The target is the T9SS type A sorting domain-containing protein from Hymenobacter elongatus.

Target sequence: MTQPGSTVLATDASAKATQRVLTLYPNPARTVLSVSLTGVDKLATVKVTDVRGSVMSARYLGNGQVDVADLAPGIYVVSVTDAQRTYHQKFVKE

Starting binder sequence: DEAELRRFISIFERILRRNGASSAELRVFRRTSRRVERNRSKSTIRELFNVVRILFMGNNGGKYSSELALYFERMKEKMEELLENQ

Co-folded model of the target and the binder:
């Protein structure tokens, strides 16, 4: 009996093709937050929001870096939009 | 109910630790929880709810087990009820 093993392989390939990892470091952050999205050299939109959803005035410095020095200590969410998808990741500011 | 809220906070902290919350994340949770315990109000409960929602946010959309997800749903409903009642 011929198995549809191709179906299993196609499933694996499909899952791999659709995922990017948003990485923030250092966490906790003090002054500068580095933002990395798998396979993306230039970030189109980087947004920092507080727990209420308010957009912070944290400044994008270029090369995947955000100035967070003026943020109050607390937990925040970074949102990065790449063409077709928005990715979210949390970080703690100290 | 003050006793129920205190138990609720204790359960949240335990789940955060079991799911690998960092020391910094736990400090944010404890600080926020202390504000609620000192002054139970719609404002402090809202802050706690918003912090909890972010802290249980999975890494790049990571998923919790079905049991853990059910506990979070119940906790969210309880917190929303506290915000709407007296």
């Amino acid at each position: 009996m011929t198995q549809p093993g191709s179906t299993v392989l196609a499933t694996d390939a499909s899952a791999k093709a659709t995922q990017r990892v948003l990485t923030l470091y250092p966490n906790p952050a003090r002054t500068v937050l580095s933002v990395s999205l798998t396979g993306v050299d230039k970030l189109a939109t980087v947004k920092v929001t507080d727990v209420r959803g308010s957009v912070m005035s944290a400044r994008y410095l270029g090369n995947g870096q955000v100035d967070v020095a003026d943020l109050a200590p607390g937990i925040y969410v970074v949102s990065v939009t790449d063409a077709q998808r928005t990715y979210h990741q949390k970080f703690v500011k100290e | 109910d003050e006793a129920e809220l205190r138990r609720f906070i204790s359960i949240f902290e335990r789940i955060l630790r079991r799911n690998g919350a960092s020391s910094a994340e736990l400090r944010v949770f404890r600080r926020t929880s202390r504000r609620v315990e000192r002054n139970r109000s719609k404002s402090t409960i809202r802050e706690l709810f918003n912090v909890v929602r972010i802290l249980f946010m999975g890494n790049n959309g990571g998923k919790y087990s079905s049991e853990l997800a059910l506990y979070f749903e119940r906790m969210k409903e309880k917190m929303e009820e506290l915000l709407e009642n007296q």

All structures and outcomes here are computed predictions, and none is a laboratory measurement.

## Candidate 1

The binder changes A to P at position 24, V to Y at position 51 and R to A at position 53. Together these edits are expected to hurt badly. In the template, the best design so far, helical A24 rests against target P28 and V92, while the other edited residues only graze target V51. Proline can distort a helix and tyrosine needs room, but the candidate has no reliable pose in which to check either idea.

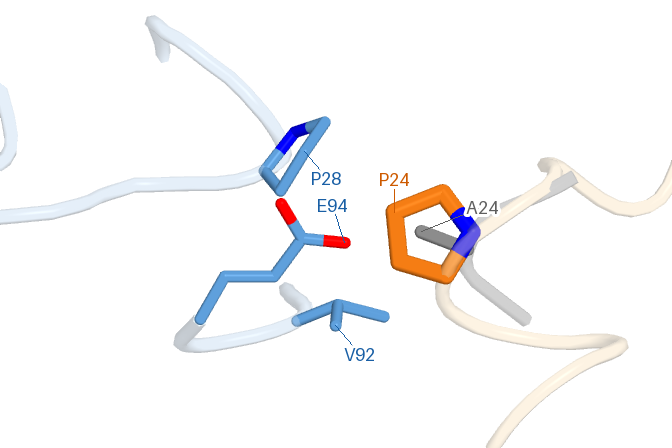
A to P at position 24, overlaid on the template's pose near target P28, V92 and E94, with the old side chain gray, the new one orange and target residues blue. Throughout, dashed lines are the polar contacts of just the one model drawn; the text follows the consensus of the predictions, so the two can differ.

## Candidate 2

The edits are A to L at position 24, R to E at position 27 and N to Y at position 59. They are expected to hurt considerably. Binder R27 pairs with target E94, and a glutamate, carrying the same charge as that partner, loses the salt bridge. Binder Y59 gives up the hydrogen bond to target Q89. The pose shifts, binder L24 trades target P28 for G74, and the backbone hydrogen bonds to target K90 disappear.

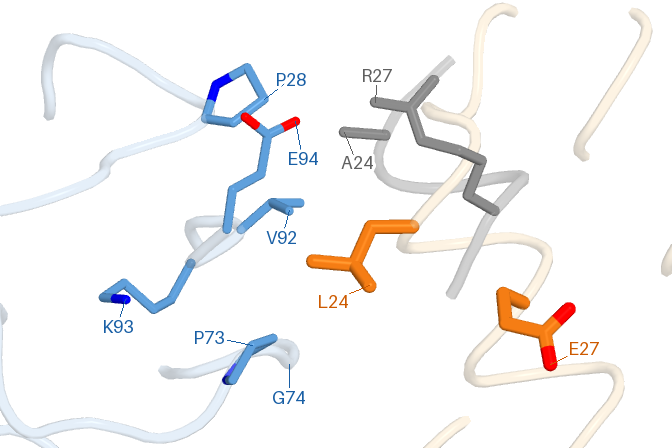
A to L at position 24 and R to E at position 27, near target P28, G74, V92 and E94.

## Candidate 3

Here N goes to G at position 50, M to Y at position 57 and N to P at position 60, with no expected net effect. Binder M57 lies against target V77, H88 and Q89 and bonds to K90 through its backbone, whereas Y57 holds no steady contact. Binder G50 and P60 also touch less than their predecessors. New packing of binder E25 and I54 on target K90 may compensate.

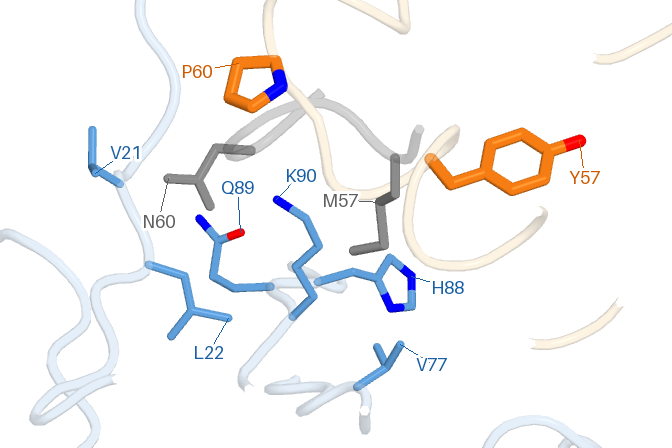
M to Y at position 57 and N to P at position 60, near target V77, H88, Q89 and K90.

## Candidate 4

Changing R to Y at position 27, R to G at position 31 and N to A at position 50 is expected to hurt severely. No dependable pose emerges. Tyrosine cannot replace the salt bridge to target E94, glycine may loosen the binder's second helix, and alanine shortens a side chain lying against target V51. Any of these could contribute.

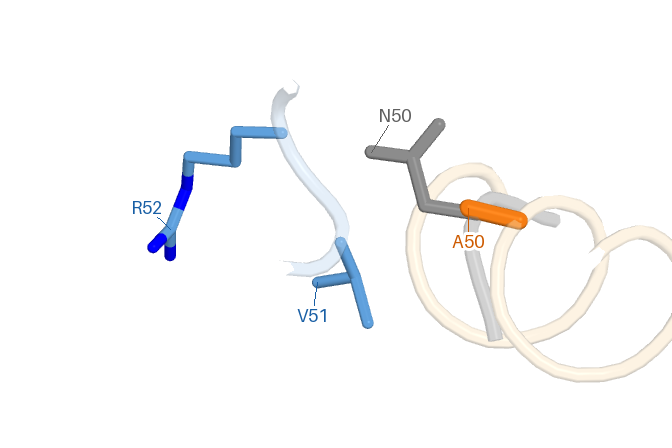
N to A at position 50, overlaid on the template's pose beside target V51 and R52.

## Candidate 5

This candidate has E to K at position 25, V to A at position 51 and L to Y at position 55. The set is expected to hurt greatly, and its placement is uncertain. Binder E25 forms a salt bridge with target K90, so lysine plausibly turns attraction into repulsion. Tyrosine may also fit poorly where binder L55 meets target I75.

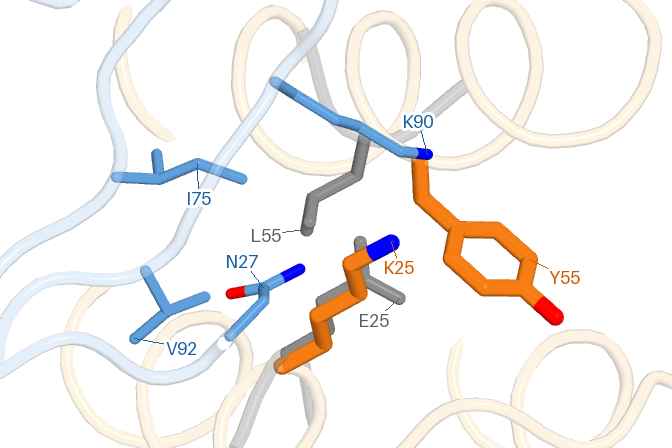
L to Y at position 55 and E to K at position 25, overlaid on the template's pose near target I75, K90 and V92.

## Candidate 6

R to L at position 46 and E to D at position 47 are expected to make little difference. Neither original residue holds a steady target contact. The shorter D47 forms a salt bridge with target R52, and binder I54 gains packing on target K90. An added contact evidently need not improve a design.

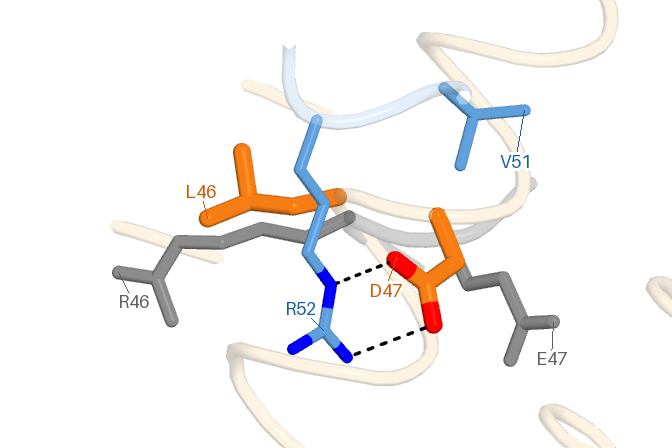
E to D at position 47 and R to L at position 46, beside target V51 and R52.

## Candidate 7

E to D at position 47 now comes with L to I at position 55 and N to D at position 59. The combination is expected to help, and it becomes the template. Binder D47 again pairs with target R52, and binder N50 gains a hydrogen bond to the backbone of target V51. Binder I55 keeps its backbone bond to target K90 but stops packing on I75.

There are apparent costs: binder D59 only brushes target Q89, binder M57 loses its backbone bond, and binder R35 approaches the like-charged target R52. Since D47 brought no gain in candidate 6, the salt bridge alone is an incomplete explanation.

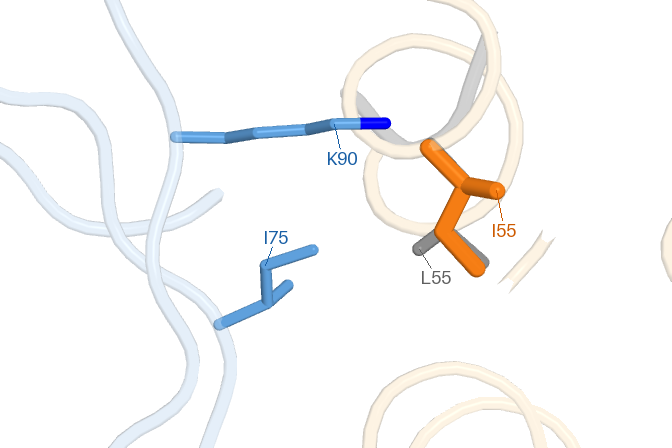
L to I at position 55, near target I75 and K90.

## Candidate 8

With A to L at position 24 and N to L at position 60, the candidate is expected to be hurt substantially. Binder L24 keeps target P28 but loses V92, and nearby binder V28 leaves target G74, suggesting that leucine is too bulky here. In the binder's loop, L60 loses the asparagine's packing on target V21 and its hydrogen bond to the backbone of L22.

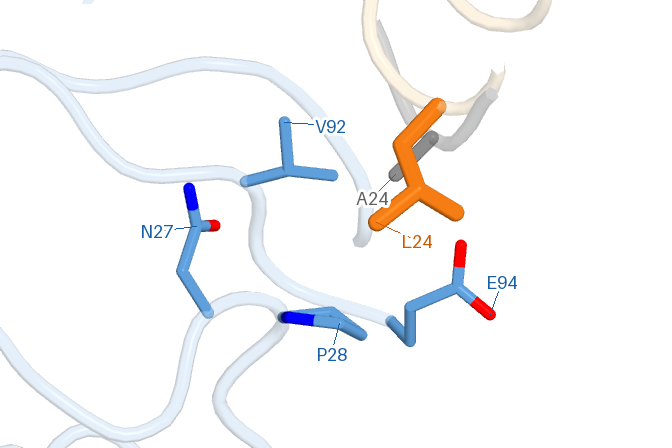
A to L at position 24, near target P28, V92 and E94.

## Candidate 9

The edits N to D at position 60 and N to A at position 85 are expected to be neutral. Binder position 85 is away from the interface. Binder D60 loses the contacts with target V21 and L22, just as L60 did. These contacts therefore seem dispensable, which casts more suspicion on L24 in candidate 8.

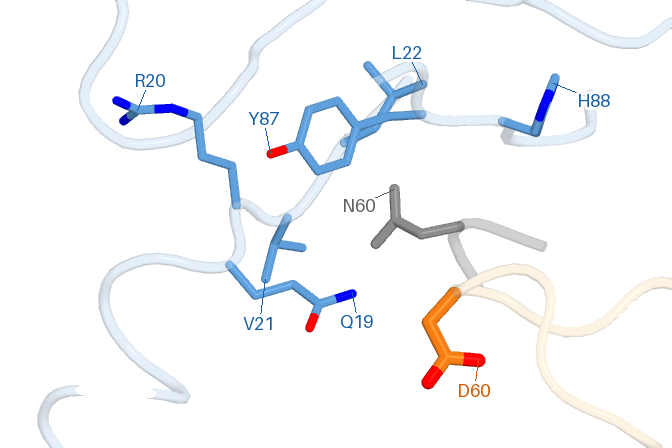
N to D at position 60, near target V21, L22 and H88.

## Candidate 10

This candidate combines N to G at position 50, V to A at position 51 and G to N at position 61. Little change is expected. The smaller residues loosen their hold on target V51 and I75, and binder N61 finds no steady partner. Meanwhile binder R46 packs on target R52 and binder D47 on target V51, perhaps offsetting the losses.

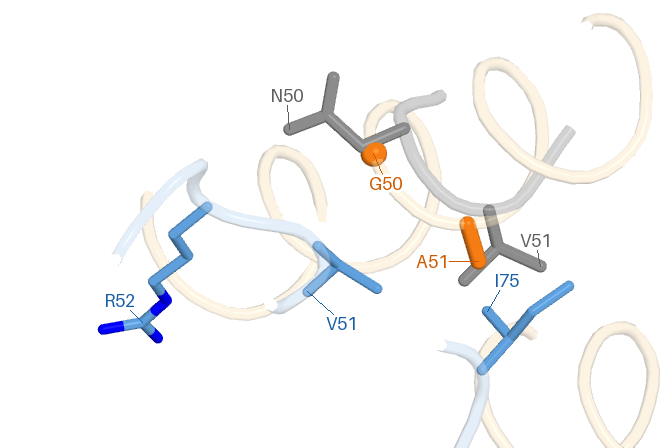
N to G at position 50 and V to A at position 51, near target V51, R52 and I75.

## Candidate 11

E to K at position 25, paired with N to V at position 50, is expected to hurt sharply. As in candidate 5, the binder's partner for target K90 becomes positive and no trustworthy pose results. Valine also lacks the amide with which binder N50 can bond to the backbone of target V51, so charge reversal is not the only suspect.

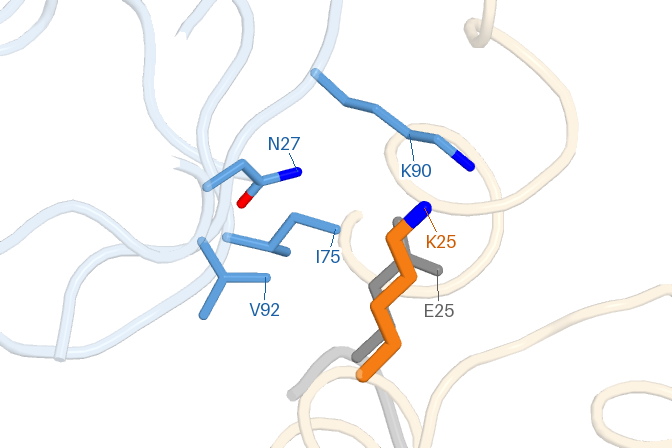
E to K at position 25, overlaid on the template's pose near target I75, K90 and V92.

## Candidate 12

Next come I to K at position 54, D to S at position 59 and N to H at position 60. These are expected to hurt a great deal, and the pose is unresolved. Binder I54 covers a hydrophobic patch formed by target V51, I75 and V77. Burying a charge there is probably costlier than altering the loop, though the edits are not separated.

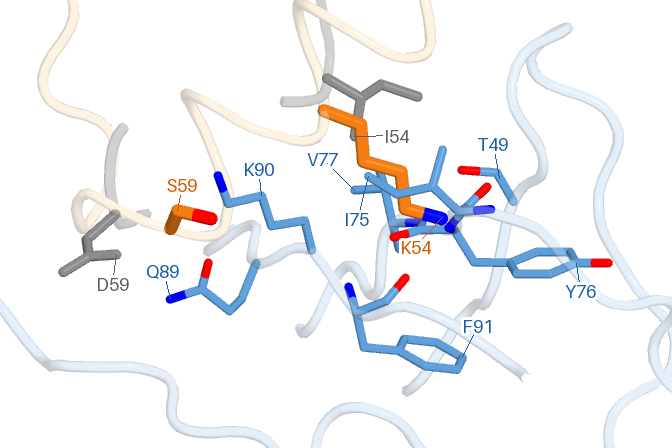
I to K at position 54 and D to S at position 59, overlaid on the template's pose near target I75, V77, Q89 and K90.

## Candidate 13

R to P at position 31 and N to V at position 50 are expected to hurt heavily. Binder V50 still packs on target V51 but loses the hydrogen bond, while binder P31 loses a marginal contact with target P73 and G74. These small changes explain little. Helix strain may matter more, since proline interrupts backbone hydrogen bonding and branched valine is a modest helix former.

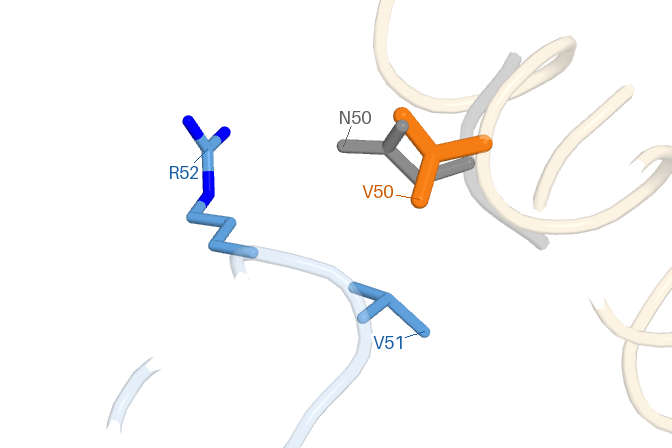
N to V at position 50, beside target V51 and R52.

## Candidate 14

The binder changes F to L at position 12 and N to G at position 50. This pair is expected to help and is carried forward as the template. Binder G50 hardly meets target V51, but binder D47 now packs on that residue and binder R53 takes over hydrogen bonding to its backbone. Binder I54 adds packing on target K90.

Removing a side chain may let the third helix settle more favorably. However, G50 brought no net gain in candidates 3 and 10, and L12, though off the interface, could contribute through the binder's fold.

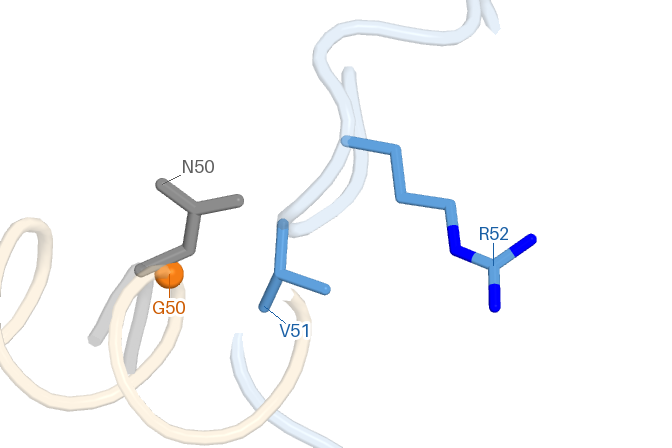
N to G at position 50, beside target V51 and R52.

## Candidate 15

A to L at position 24 returns, with R to Y at position 27, and the pair is expected to hurt markedly. Binder L24 retains target P28 and V92, but binder V28 again leaves target G74. Uncharged Y27 loses the salt bridge to target E94. Crowding and lost charge pairing are both plausible causes.

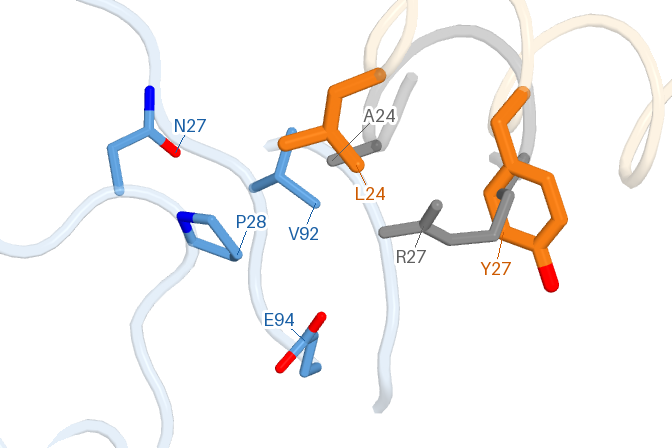
A to L at position 24 and R to Y at position 27, near target P28, V92 and E94.

## Candidate 16

No real change is expected from I to L at position 45 and V to A at position 51. Binder position 45 stays off the interface. Binder A51 only skims target I75, where valine packed, and binder R53 loses its hydrogen bond. As in candidate 10, a smaller side chain seems acceptable here.

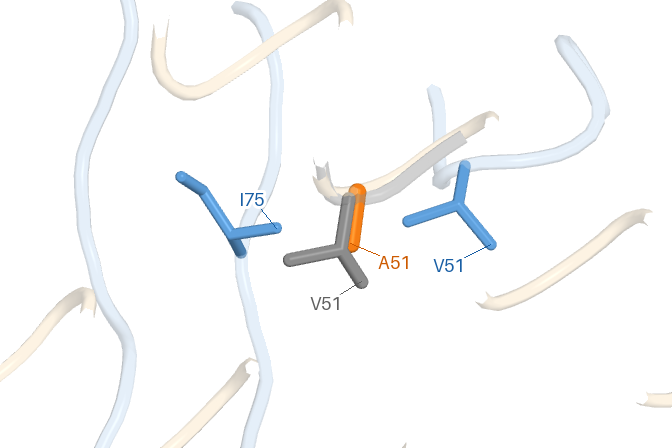
V to A at binder position 51, near target V51 and I75.

## Candidate 17

The edits are R to L at position 46, M to Y at position 57 and L to R at position 83. They are expected to hurt. Binder L46 gains packing on target R52, but Y57 abandons target V77, H88 and Q89, which flexible methionine may fit more easily. Because candidate 3 tolerated Y57, its cost may depend on context, or R83 may disturb the binder's fold away from the interface.

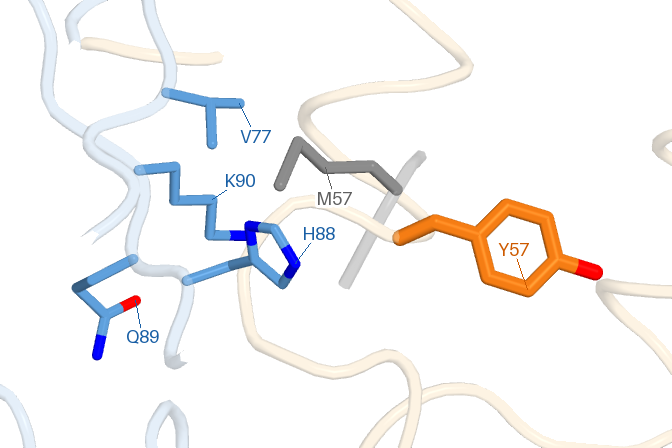
M to Y at position 57, near target V77, H88, Q89 and K90.

## Candidate 18

Changing V to F at position 28 and I to M at position 55 is expected to hurt a lot. Binder F28 keeps target G74 and I75 but loses V92, while binder M55 adds packing on target I75. Binder D47, R53 and I54 lose the contacts gained in candidate 14. Larger side chains around target I75 may push the helices out of position.

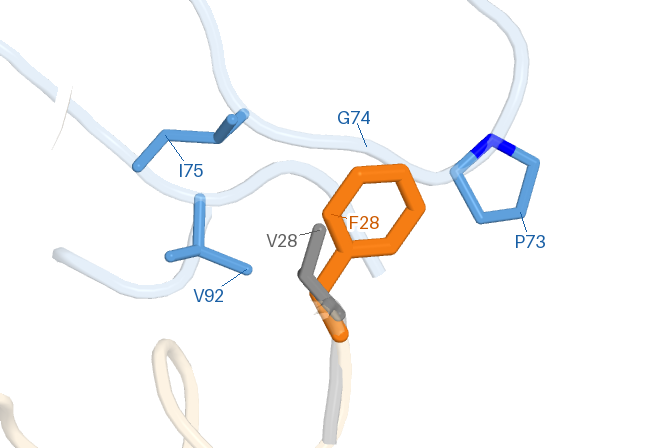
V to F at position 28, near target G74, I75 and V92.

## Candidate 19

S to A at position 10, N to P at position 60 and S to P at position 66 are expected to leave things about level. Only position 60 touches the target. In the current template its backbone bonds to that of target H88. Proline instead packs on target V77 and H88, which binder M57 relinquishes, an apparently even exchange.

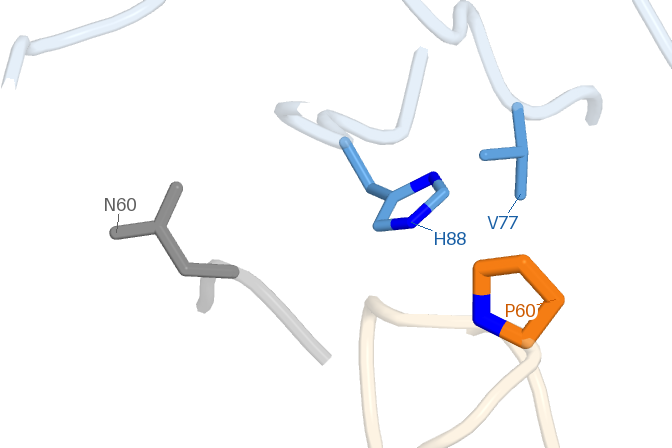
N to P at position 60 near target V77 and H88, with the old binder overlaid on the new pose.

## The resulting design

Candidate 14 is the best overall, with a confident predicted interface and a large expected improvement over the start. It carries F to L at position 12, E to D at position 47, N to G at position 50, L to I at position 55 and N to D at position 59.

Final binder sequence: DEAELRRFISILERILRRNGASSAELRVFRRTSRRVERNRSKSTIRDLFGVVRIIFMGDNGGKYSSELALYFERMKEKMEELLENQ

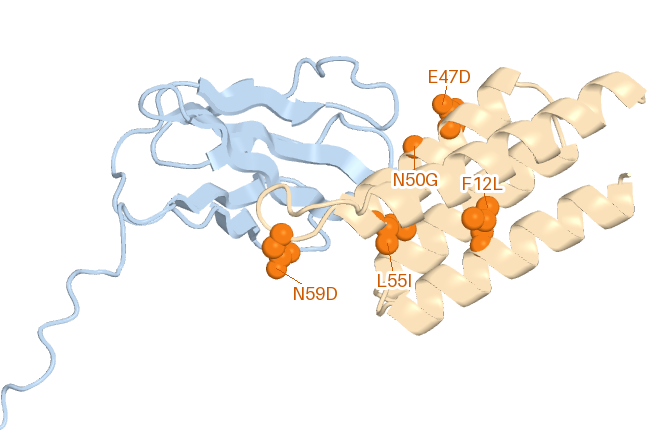
The final complex, with the target pale blue, the binder pale orange and side chains that differ from the start as orange spheres.

## What the predictions favor

The predictions favor a closely fitted hydrophobic center. Binder I54 covers target V51, I75 and V77, compact A24 and V28 lie over target P28, G74, I75 and V92, and flexible M57 reaches target V77, H88 and Q89. Binder I55 adds a backbone hydrogen bond to target K90.

Around this center, they favor complementary charges: acidic binder E25 for target K90, basic binder R27 for target E94 and acidic binder D47 for target R52. Glycine suits binder position 50, while positions 51 and 60 accept some variation.

The predictions disfavor candidates with extra bulk at binder positions 24 or 28, a charge at 54, valine at 50, proline within the second helix, or broken charge pairs at 25 and 27. Every edit was tested alongside others, so these preferences remain inferences.